Biochemist: What is this target, and what are the starting sequences? It is a DNA-binding transcriptional regulator of the ArsR family, from Bacteria, and the sequence may cover only one domain.
Target sequence: MAQYSAQLDGVFVALADPTRRAVVRRLGRGPASVGDLAREFPITLPSFMKHVRTLEANGLIRTIKSGRVRTCVLNRERLALVDDWLAEQHRIWEERTDRLERFVTDPDEENPR
The binder is an antibody Fv, its VH and VL marked H: and L:, with residues numbered sequentially along each chain.
Starting sequence: VH: EVQLVESGGGLIQPGGSLRLSCAASGLYIGYRSMSWVRQAPGKGLEWVSVIYSNGGTEYADSVKGRFTISRDNSKNTLYLQMNSLRAEDTAVYYCARKYSSLSSWGQGTLVTVSS VL: DIQMTQSPSSLSASVGDRVTITCQASQDISYRLNWYQQKPGKAPKLLIYDTFYLYTGVPSRFSGSGSGTDFTFTISSLQPEDIATYYCQQHLNYPLTFGQGTRLEIK

Predicted starting complex, target first:
Amino acid sequence: MAQYSAQLDGVFVALADPTRRAVVRRLGRGPASVGDLAREFPITLPSFMKHVRTLEANGLIRTIKSGRVRTCVLNRERLALVDDWLAEQHRIWEERTDRLERFVTDPDEENPR
Amino acid sequence: EVQLVESGGGLIQPGGSLRLSCAASGLYIGYRSMSWVRQAPGKGLEWVSVIYSNGGTEYADSVKGRFTISRDNSKNTLYLQMNSLRAEDTAVYYCARKYSSLSSWGQGTLVTVSS
Amino acid sequence: DIQMTQSPSSLSASVGDRVTITCQASQDISYRLNWYQQKPGKAPKLLIYDTFYLYTGVPSRFSGSGSGTDFTFTISSLQPEDIATYYCQQHLNYPLTFGQGTRLEIK
Repeated sequence: MAQYSAQLDGVFVALADPTRRAVVRRLGRGPASVGDLAREFPITLPSFMKHVRTLEANGLIRTIKSGRVRTCVLNRERLALVDDWLAEQHRIWEERTDRLERFVTDPDEENPR
Repeated sequence: EVQLVESGGGLIQPGGSLRLSCAASGLYIGYRSMSWVRQAPGKGLEWVSVIYSNGGTEYADSVKGRFTISRDNSKNTLYLQMNSLRAEDTAVYYCARKYSSLSSWGQGTLVTVSS
Repeated sequence: DIQMTQSPSSLSASVGDRVTITCQASQDISYRLNWYQQKPGKAPKLLIYDTFYLYTGVPSRFSGSGSGTDFTFTISSLQPEDIATYYCQQHLNYPLTFGQGTRLEIK
């Protein structure tokens, strides 16, 4: 069931970029300032800020300003939407594979053991 | 909507064993972490155990060696095997989905350990 | 183990009041703090995860702030249905640990 599909769509949009995936991976280890993150990537600060804004707009991070420092904090539960979607796809795959295997290896639903 | 239903609680003597079950619907328990949390009557919450997506486990020191968390993905059911029960294990036992938080909880099953 | 200490252990407030509960960790837990609500006879419910993220369906009158060792949970305008015990919980390290709880009542 595609509940909250707009939120899930937003997560996929946000993660459809190697820089944004790398930022999410780095924030998985803990919060970091925008400045510290930006220094880890070989792009301009304005280009990096576009990525930060995209991540925040799609709910994957929140930025918190304290003085002159802006800290990014990952929204881990938003990623659960992708986990849940993938887990359901995997379950469907295994059910279809199990049905096919049973059909092939037990060709006679009409010849039960 | 997620539903978690615990069962298997009851009255048991010290030293006894019980197995708790947590049947899940609306949530597939495979490929994710699941946890048990307990609450002694009139007391606060105490984490008991977690099973990770890869099958690894962790236990609170108070239950380590006596309790075993497990699951059966084909039945979409989480288990807590409790051996060598003690009076201090008396509590309502909840199962919960664990991600960064304990986001979905069952209604609990009461375990009373008393002579 | 990381010890979690809540203050106060109980409080009474009137409908419409701003309610504040604090939680202190025995070591730096960054933002890895969750808040749960438990009504009598019911299972706990997640309200806030990772300090300030509202869980799905949680009213905006609930909020959280803090970092490191000191955290605050706030109800901006208390409603009658907010009578409950509130727990903080760290998830930096296992064992996961909870505060002792704060019982909130309406005057």

Structural biologist: Every structure and binding effect we discuss is a computational prediction, not a laboratory measurement. In the starting model, the heavy chain mostly faces target helices carrying acidic Glu77, Asp83, Asp84 and Glu94. The light chain mostly covers strands and loops around Arg62, Ile64, Val73 and Asn75. Basic Arg76 lies between them. This design is our first baseline.

Biochemist: Does H:Tyr28→Lys/H:Tyr31→Thr/H:Tyr99→Glu/L:Arg32→Gln leave binding intact?

Structural biologist: No, it is predicted to impair binding severely, so the baseline stays. H:Tyr99, in CDR-H3, lies across target Arg76, Glu77, Leu79, Ala80 and Asp83. In CDR-H1, H:Tyr28 touches Ala87 and Arg91, while H:Tyr31 hydrogen-bonds to His90 and Glu94. L:Arg32, in CDR-L1, sits near like-charged Arg76. The variant has no reliable pose, so its new contacts can't be read. Placing Glu near target acids probably hurts, but the four mutations can't be separated.

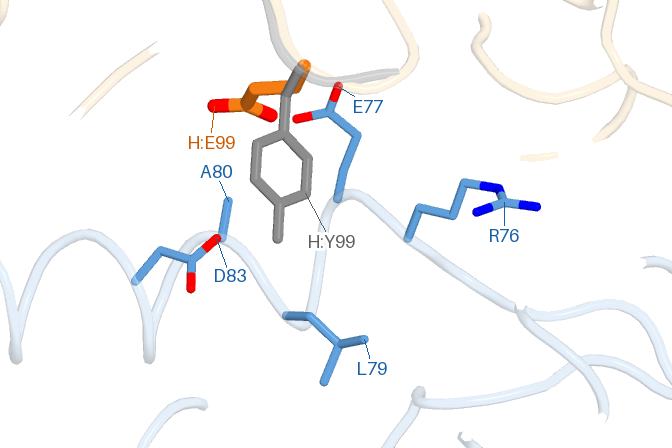
H:Tyr99→Glu laid onto the earlier pose, with the old side chain gray, the new one orange and target Arg76, Glu77, Leu79, Ala80 and Asp83 blue. These views use one predicted model apiece and draw its polar contacts as dashes; the text counts only contacts that most of the models share.

Biochemist: I only have budget for variants that improve binding. Does H:Tyr28→Arg/H:Tyr99→Asp/L:Tyr31→Val/L:Tyr49→Thr qualify?

Structural biologist: It doesn't; predicted binding falls sharply, and the baseline stands. L:Tyr31, in CDR-L1, covers target Pro31, Ile64 and Val73. L:Tyr49, a framework residue, hydrogen-bonds to Asn75 and also touches Glu77. The replacements have no trustworthy placement. Three aromatic rings are lost from the interface and a fourth, H:Tyr28, becomes a charge, which likely costs contact area; no single mutation can be blamed.

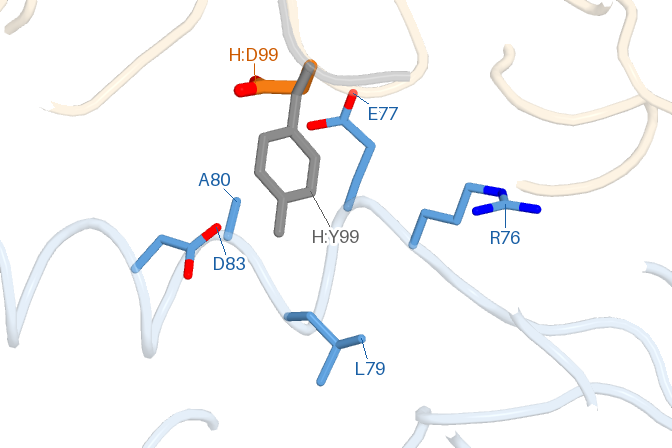
H:Tyr99→Asp laid onto the earlier pose, near target Arg76, Glu77, Leu79, Ala80 and Asp83.

Biochemist: Can L:Ser30→Thr be regarded as beneficial for engagement of the target?

Structural biologist: No, it is inconsequential by prediction, and the baseline is kept. This CDR-L1 serine only grazes target Pro31, and threonine makes no lasting contact. L:Tyr53 also loses its contact with Leu74. The small change in size at the interface's edge probably explains why so little happens.

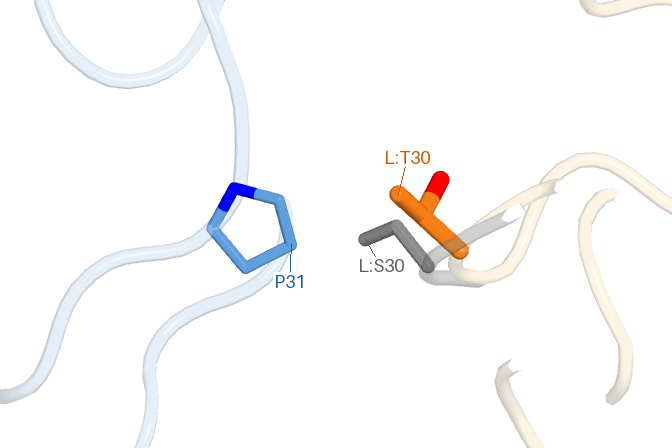
L:Ser30→Thr beside target Pro31.

Biochemist: How would you describe the impact of H:Tyr99→His/L:Tyr31→Leu/L:Tyr49→Leu/L:Thr56→Tyr on binding?

Structural biologist: Strongly negative, most likely, so the baseline remains. The mutations replace H:Tyr99 on the helix, L:Tyr31 over Pro31, Ile64 and Val73, and L:Tyr49 beside Asn75 and Glu77. L:Thr56, in CDR-L2, has no lasting target contact beforehand. The variant's pose is unreliable. Leucine can't supply tyrosine's hydrogen bond to Asn75, a plausible part of the loss, though the mutations came together.

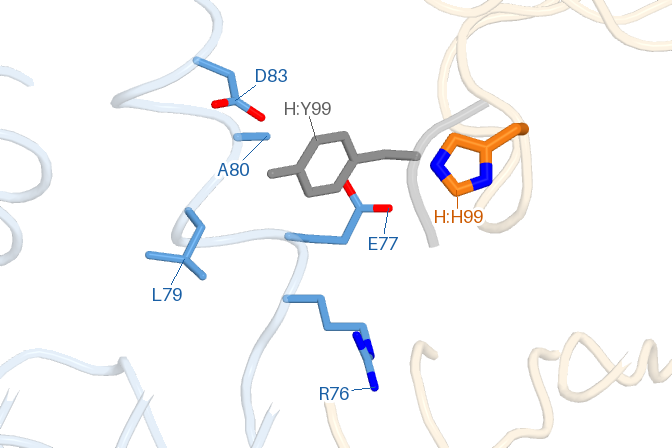
H:Tyr99→His laid onto the earlier pose, near target Arg76, Glu77, Leu79, Ala80 and Asp83.

Biochemist: Rank H:Ser100→Asp/L:Tyr49→Lys/L:Phe52→Leu/L:Thr56→Met against the baseline: which binds the target more strongly?

Structural biologist: The baseline, by a wide margin in the predictions, and it carries on. H:Ser100, in CDR-H3, touches target Arg76 and hydrogen-bonds to Glu77 through both side chain and backbone. L:Phe52, in CDR-L2, covers Arg62, Ile64 and Val73. No dependable pose shows what replaces these contacts. Asp facing Glu77 would probably repel it, but the other mutations may contribute.

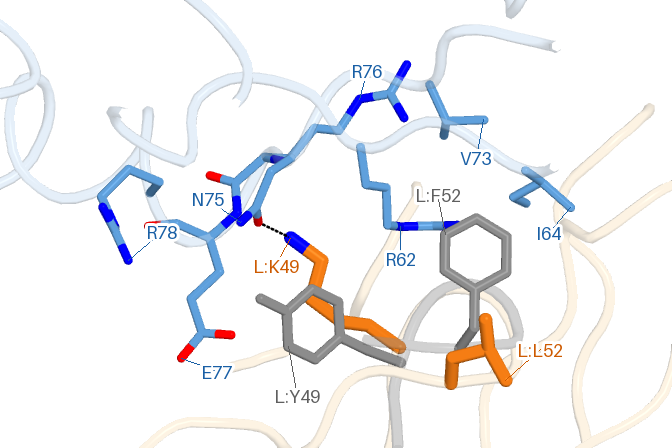
L:Tyr49→Lys and L:Phe52→Leu near target Arg62, Ile64, Val73, Asn75, Arg76, Glu77 and Arg78.

Biochemist: Weaker or stronger: the binder with L:Tyr49→Arg?

Structural biologist: Much weaker, by prediction; the baseline is unchanged. This time the mutation stands alone, so the loss belongs to it. Tyrosine's hydrogen bond to target Asn75 and its contact with Glu77 can no longer be counted on, because the variant has no reliable pose. Bringing a positive charge close to Arg76 is a likely problem.

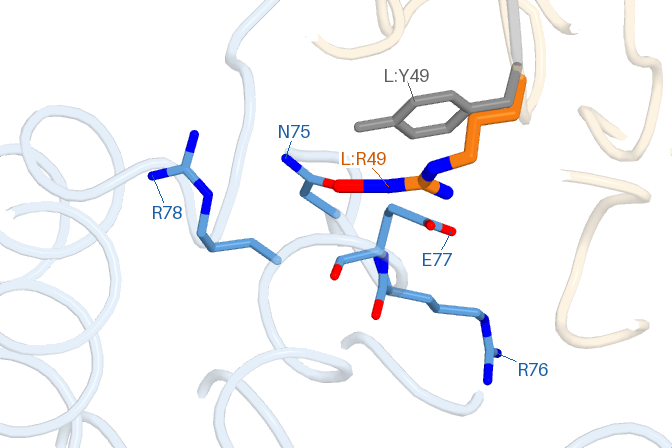
L:Tyr49→Arg near target Asn75, Arg76, Glu77 and Arg78.

Biochemist: Does H:Tyr28→Trp/H:Arg97→Phe/L:Phe52→Tyr/L:Tyr53→Trp leave binding intact?

Structural biologist: No, it is predicted to weaken binding, and the baseline stays. H:Trp28 keeps the contacts with target Ala87 and Arg91. H:Arg97, in CDR-H3, forms salt bridges with Glu77 and Asp84; phenylalanine makes no lasting contact. L:Tyr52 still covers Ile64 and Val73, and L:Trp53 still covers Arg62, Leu74 and Asn75. The pose shifts, gaining an L:Asp50 salt bridge to Arg76 but losing backbone hydrogen bonds from H:Ser100 and H:Ser101 to Glu77. Losing arginine's charge probably matters, though it isn't isolated here.

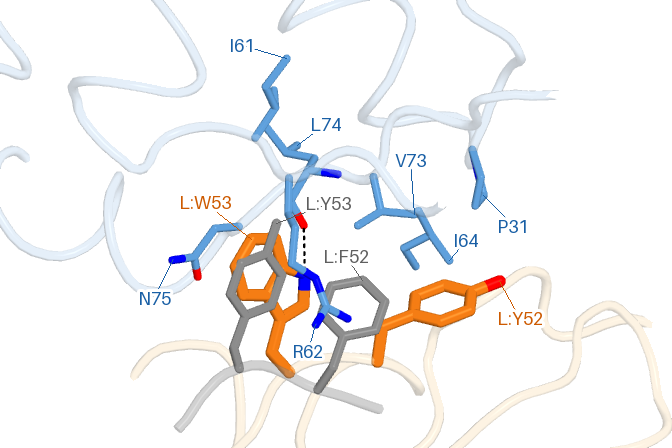
L:Phe52→Tyr and L:Tyr53→Trp near target Pro31, Ile61, Arg62, Ile64, Val73, Leu74 and Asn75.

Biochemist: With the same budget, does H:Tyr52→Lys qualify?

Structural biologist: It qualifies; predicted binding goes up, and this variant becomes the baseline. The contacts don't explain why. H:52 lies in CDR-H2, and neither tyrosine nor lysine holds a lasting contact with the target.

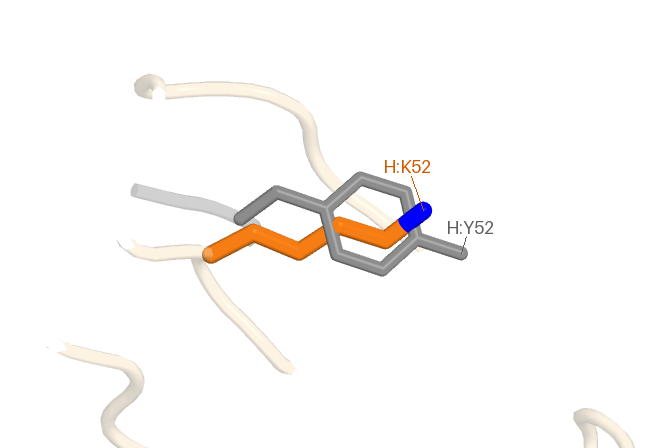
H:Tyr52→Lys, with no target residue close enough to be drawn.

Biochemist: Can H:Ser101→Lys, added to that new baseline, be regarded as beneficial?

Structural biologist: No, it is predicted to be highly detrimental, so the baseline holds. H:Ser101, in CDR-H3, hydrogen-bonds to target Glu77 through both side chain and backbone. With lysine, no reliable pose remains. Its charge should suit Glu77, so the likelier difficulty is its size.

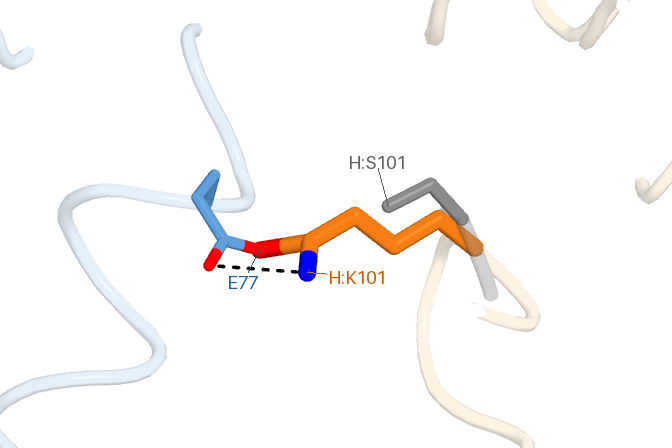
H:Ser101→Lys beside target Glu77.

Biochemist: How would you describe the impact of H:Arg97→Gln on binding?

Structural biologist: Negative, most likely; the baseline stays. Arginine's salt bridges to target Glu77 and Asp84 give way to a marginal approach to Asp84. A backbone hydrogen bond from L:Phe52 to Arg62 also disappears. Glutamine is polar but uncharged, so the lost charge pairing is the probable reason, and here the mutation is tested alone.

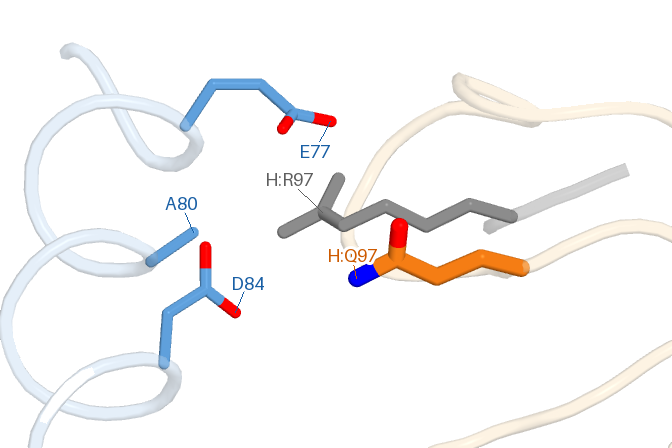
H:Arg97→Gln near target Glu77, Ala80 and Asp84.

Biochemist: Which is predicted to bind more strongly, the baseline or H:Arg32→Tyr/H:Ser53→Pro/L:Tyr53→Phe/L:His91→Asn?

Structural biologist: The baseline, which is therefore retained. H:Arg32, in CDR-H1, has a salt bridge with target Asp84; tyrosine offers only a hydrogen bond. L:Phe53 still covers Arg62, Leu74 and Asn75 but loses tyrosine's hydrogen bonds to the backbone of Arg62 and Val73. H:53 in CDR-H2 and L:91 in CDR-L3 lack lasting contacts before and after. The pose also shifts, and H:Arg97 loses its salt bridge to Asp84. Weaker charge pairing with the acidic helix is a reasonable inference, but the mutations aren't separated.

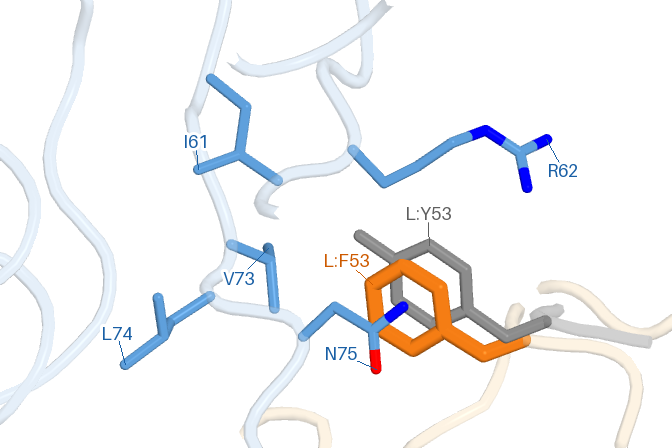
L:Tyr53→Phe near target Ile61, Arg62, Val73, Leu74 and Asn75.

Biochemist: Weaker or stronger: the binder with H:Gly30→Arg/H:Arg32→Trp/L:Phe52→Asn/L:Thr56→Ser?

Structural biologist: Far weaker, according to the model, so the baseline stands. H:Gly30, in CDR-H1, only skims target Ala87, while H:Arg32 pairs with Asp84. L:Phe52 covers Arg62, Ile64 and Val73, and L:Thr56 has no lasting contact. No reliable pose survives. Replacing phenylalanine with small, polar asparagine probably sacrifices contact with Ile64 and Val73, but that may be only part of the loss.

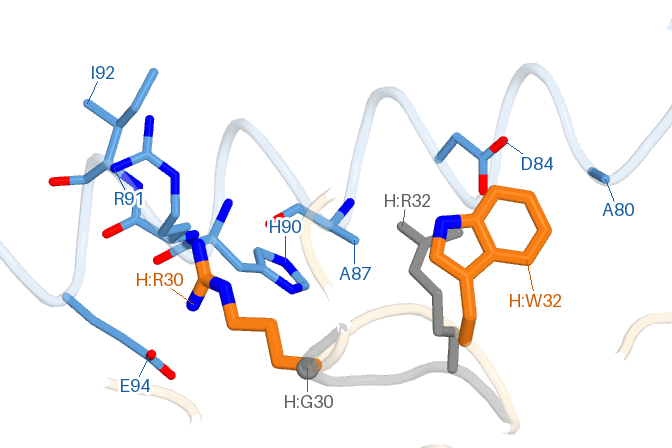
H:Gly30→Arg and H:Arg32→Trp laid onto the earlier pose, near target Ala80, Asp84, Ala87, His90, Arg91, Ile92 and Glu94.

Biochemist: Does H:Tyr28→Phe/H:Arg97→Asn/H:Tyr99→Leu/L:Ser30→Asp leave binding intact?

Structural biologist: No, the predicted loss is large, and the baseline remains. H:Tyr28 touches target Ala87 and Arg91, H:Arg97 pairs with Glu77 and Asp84, and H:Tyr99 spans Arg76 to Asp83. L:Ser30 merely brushes Pro31. The new contacts can't be read from an unreliable pose. Asparagine lacks arginine's charge, which probably contributes, but the shares of the other mutations are unknown.

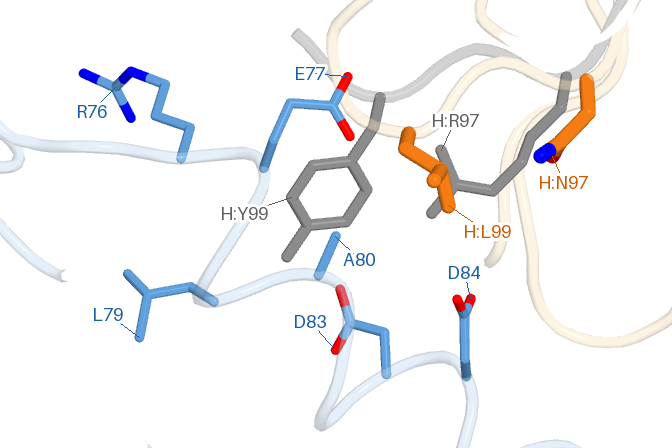
H:Arg97→Asn and H:Tyr99→Leu near target Arg76, Glu77, Leu79, Ala80, Asp83 and Asp84.

Biochemist: Does H:Ser101→Ala qualify for a budget limited to improvements?

Structural biologist: It doesn't; predicted binding is flat, and the baseline is kept. Alanine loses the side-chain hydrogen bond to target Glu77 but keeps the backbone one. Its small size probably lets the loop stay in place.

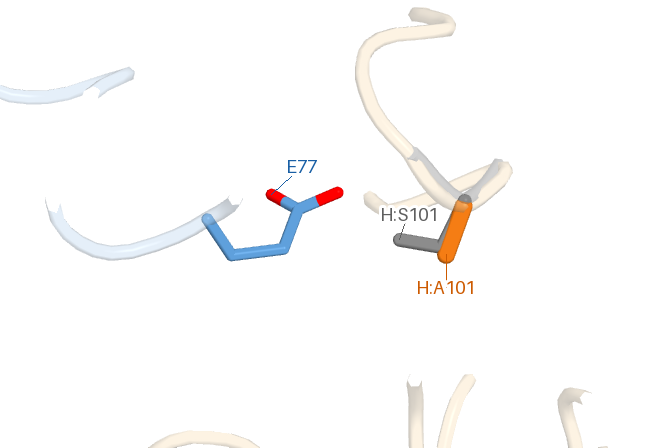
H:Ser101→Ala beside target Glu77.

Biochemist: Can L:His91→Asp be regarded as beneficial for engagement of the target?

Structural biologist: Yes, it is predicted to be beneficial, and it becomes the baseline. Histidine has no lasting contact, whereas aspartate forms a salt bridge with target Arg76. H:Ser100 gains contact with Glu77 and L:Arg32 with Arg76, although H:Arg97 loses its salt bridge to Glu77. The new pairing of opposite charges is the likely reason.

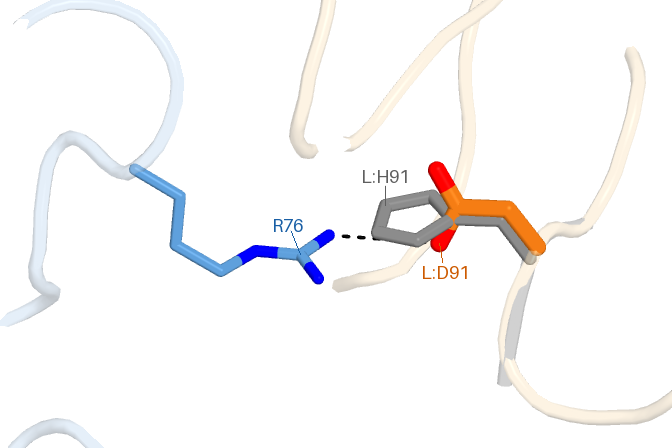
L:His91→Asp beside target Arg76.

Biochemist: How would you describe the impact of H:Gly30→Lys/H:Arg32→Lys/L:Tyr31→Phe/L:Tyr49→Ser on binding?

Structural biologist: Positive, most likely, and this variant becomes the baseline. H:Lys30 gains a salt bridge with target Glu94, while H:Lys32 keeps arginine's pairing with Asp83 and Asp84. L:Phe31 still covers Pro31 and Val73. L:Ser49 gives up the hydrogen bond to Asn75 but stays against Glu77. L:Thr56 gains a hydrogen bond to Gln7, while H:Ser100 loses some contact with Glu77. The added charge pair at Glu94 probably helps, but the mutations aren't tested separately.

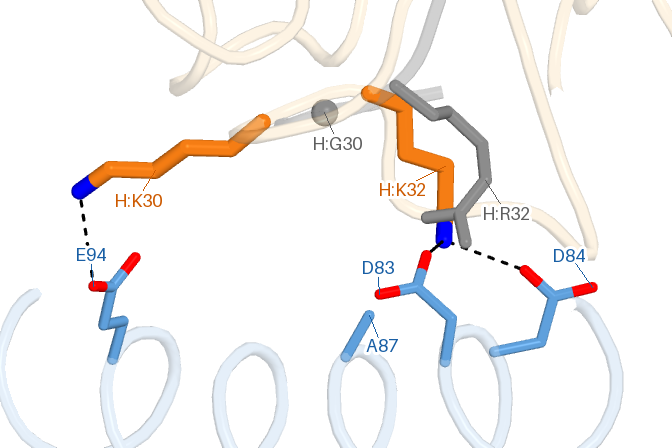
H:Gly30→Lys and H:Arg32→Lys near target Asp83, Asp84, Ala87 and Glu94.

Biochemist: Which design finishes best?

Structural biologist: That last variant, predicted to bind far more strongly than the starting design. It combines H:Tyr52→Lys, L:His91→Asp and the four mutations just described.
Final sequence: VH: EVQLVESGGGLIQPGGSLRLSCAASGLYIKYKSMSWVRQAPGKGLEWVSVIKSNGGTEYADSVKGRFTISRDNSKNTLYLQMNSLRAEDTAVYYCARKYSSLSSWGQGTLVTVSS VL: DIQMTQSPSSLSASVGDRVTITCQASQDISFRLNWYQQKPGKAPKLLISDTFYLYTGVPSRFSGSGSGTDFTFTISSLQPEDIATYYCQQDLNYPLTFGQGTRLEIK

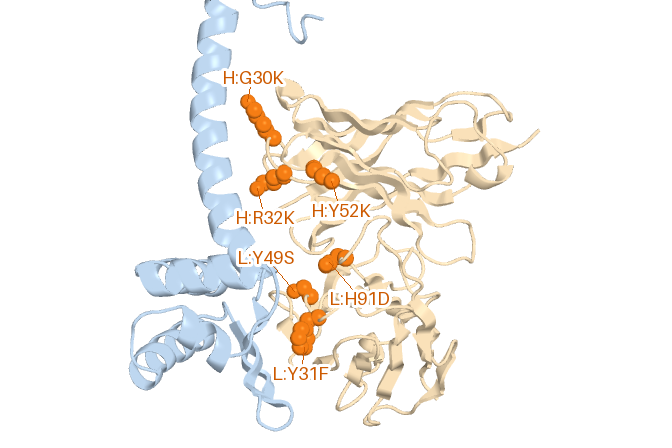
The whole final complex, target pale blue and binder pale orange, with side chains that differ from the start as orange spheres.

Biochemist: So what does this target want from a binder?

Structural biologist: The predictions favor basic side chains facing the acidic helix. H:97 is the clearest case: arginine pairs with target acids, and glutamine alone weakens binding. Lysine or arginine serves at H:32, and lysine at H:30 reaches Glu94, though arginine at H:30 appears only in a failed combination.

Around Arg76, they favor an acid at L:91 and disfavor arginine at L:49. Serine at L:49 is tolerated within an improved combination.

Keep H:101 small: serine and alanine look equivalent, while lysine is very costly. Keep tyrosine at H:99, where it covers the helix; every combination replacing it fails badly, though none isolates it. On the strands, aromatic side chains at L:31, L:52 and L:53 supply broad contact. Tyrosine and phenylalanine both work at L:31, while evidence against smaller replacements there or at L:52 comes only from combinations. Lysine at H:52 is also favored, for reasons the contacts don't reveal.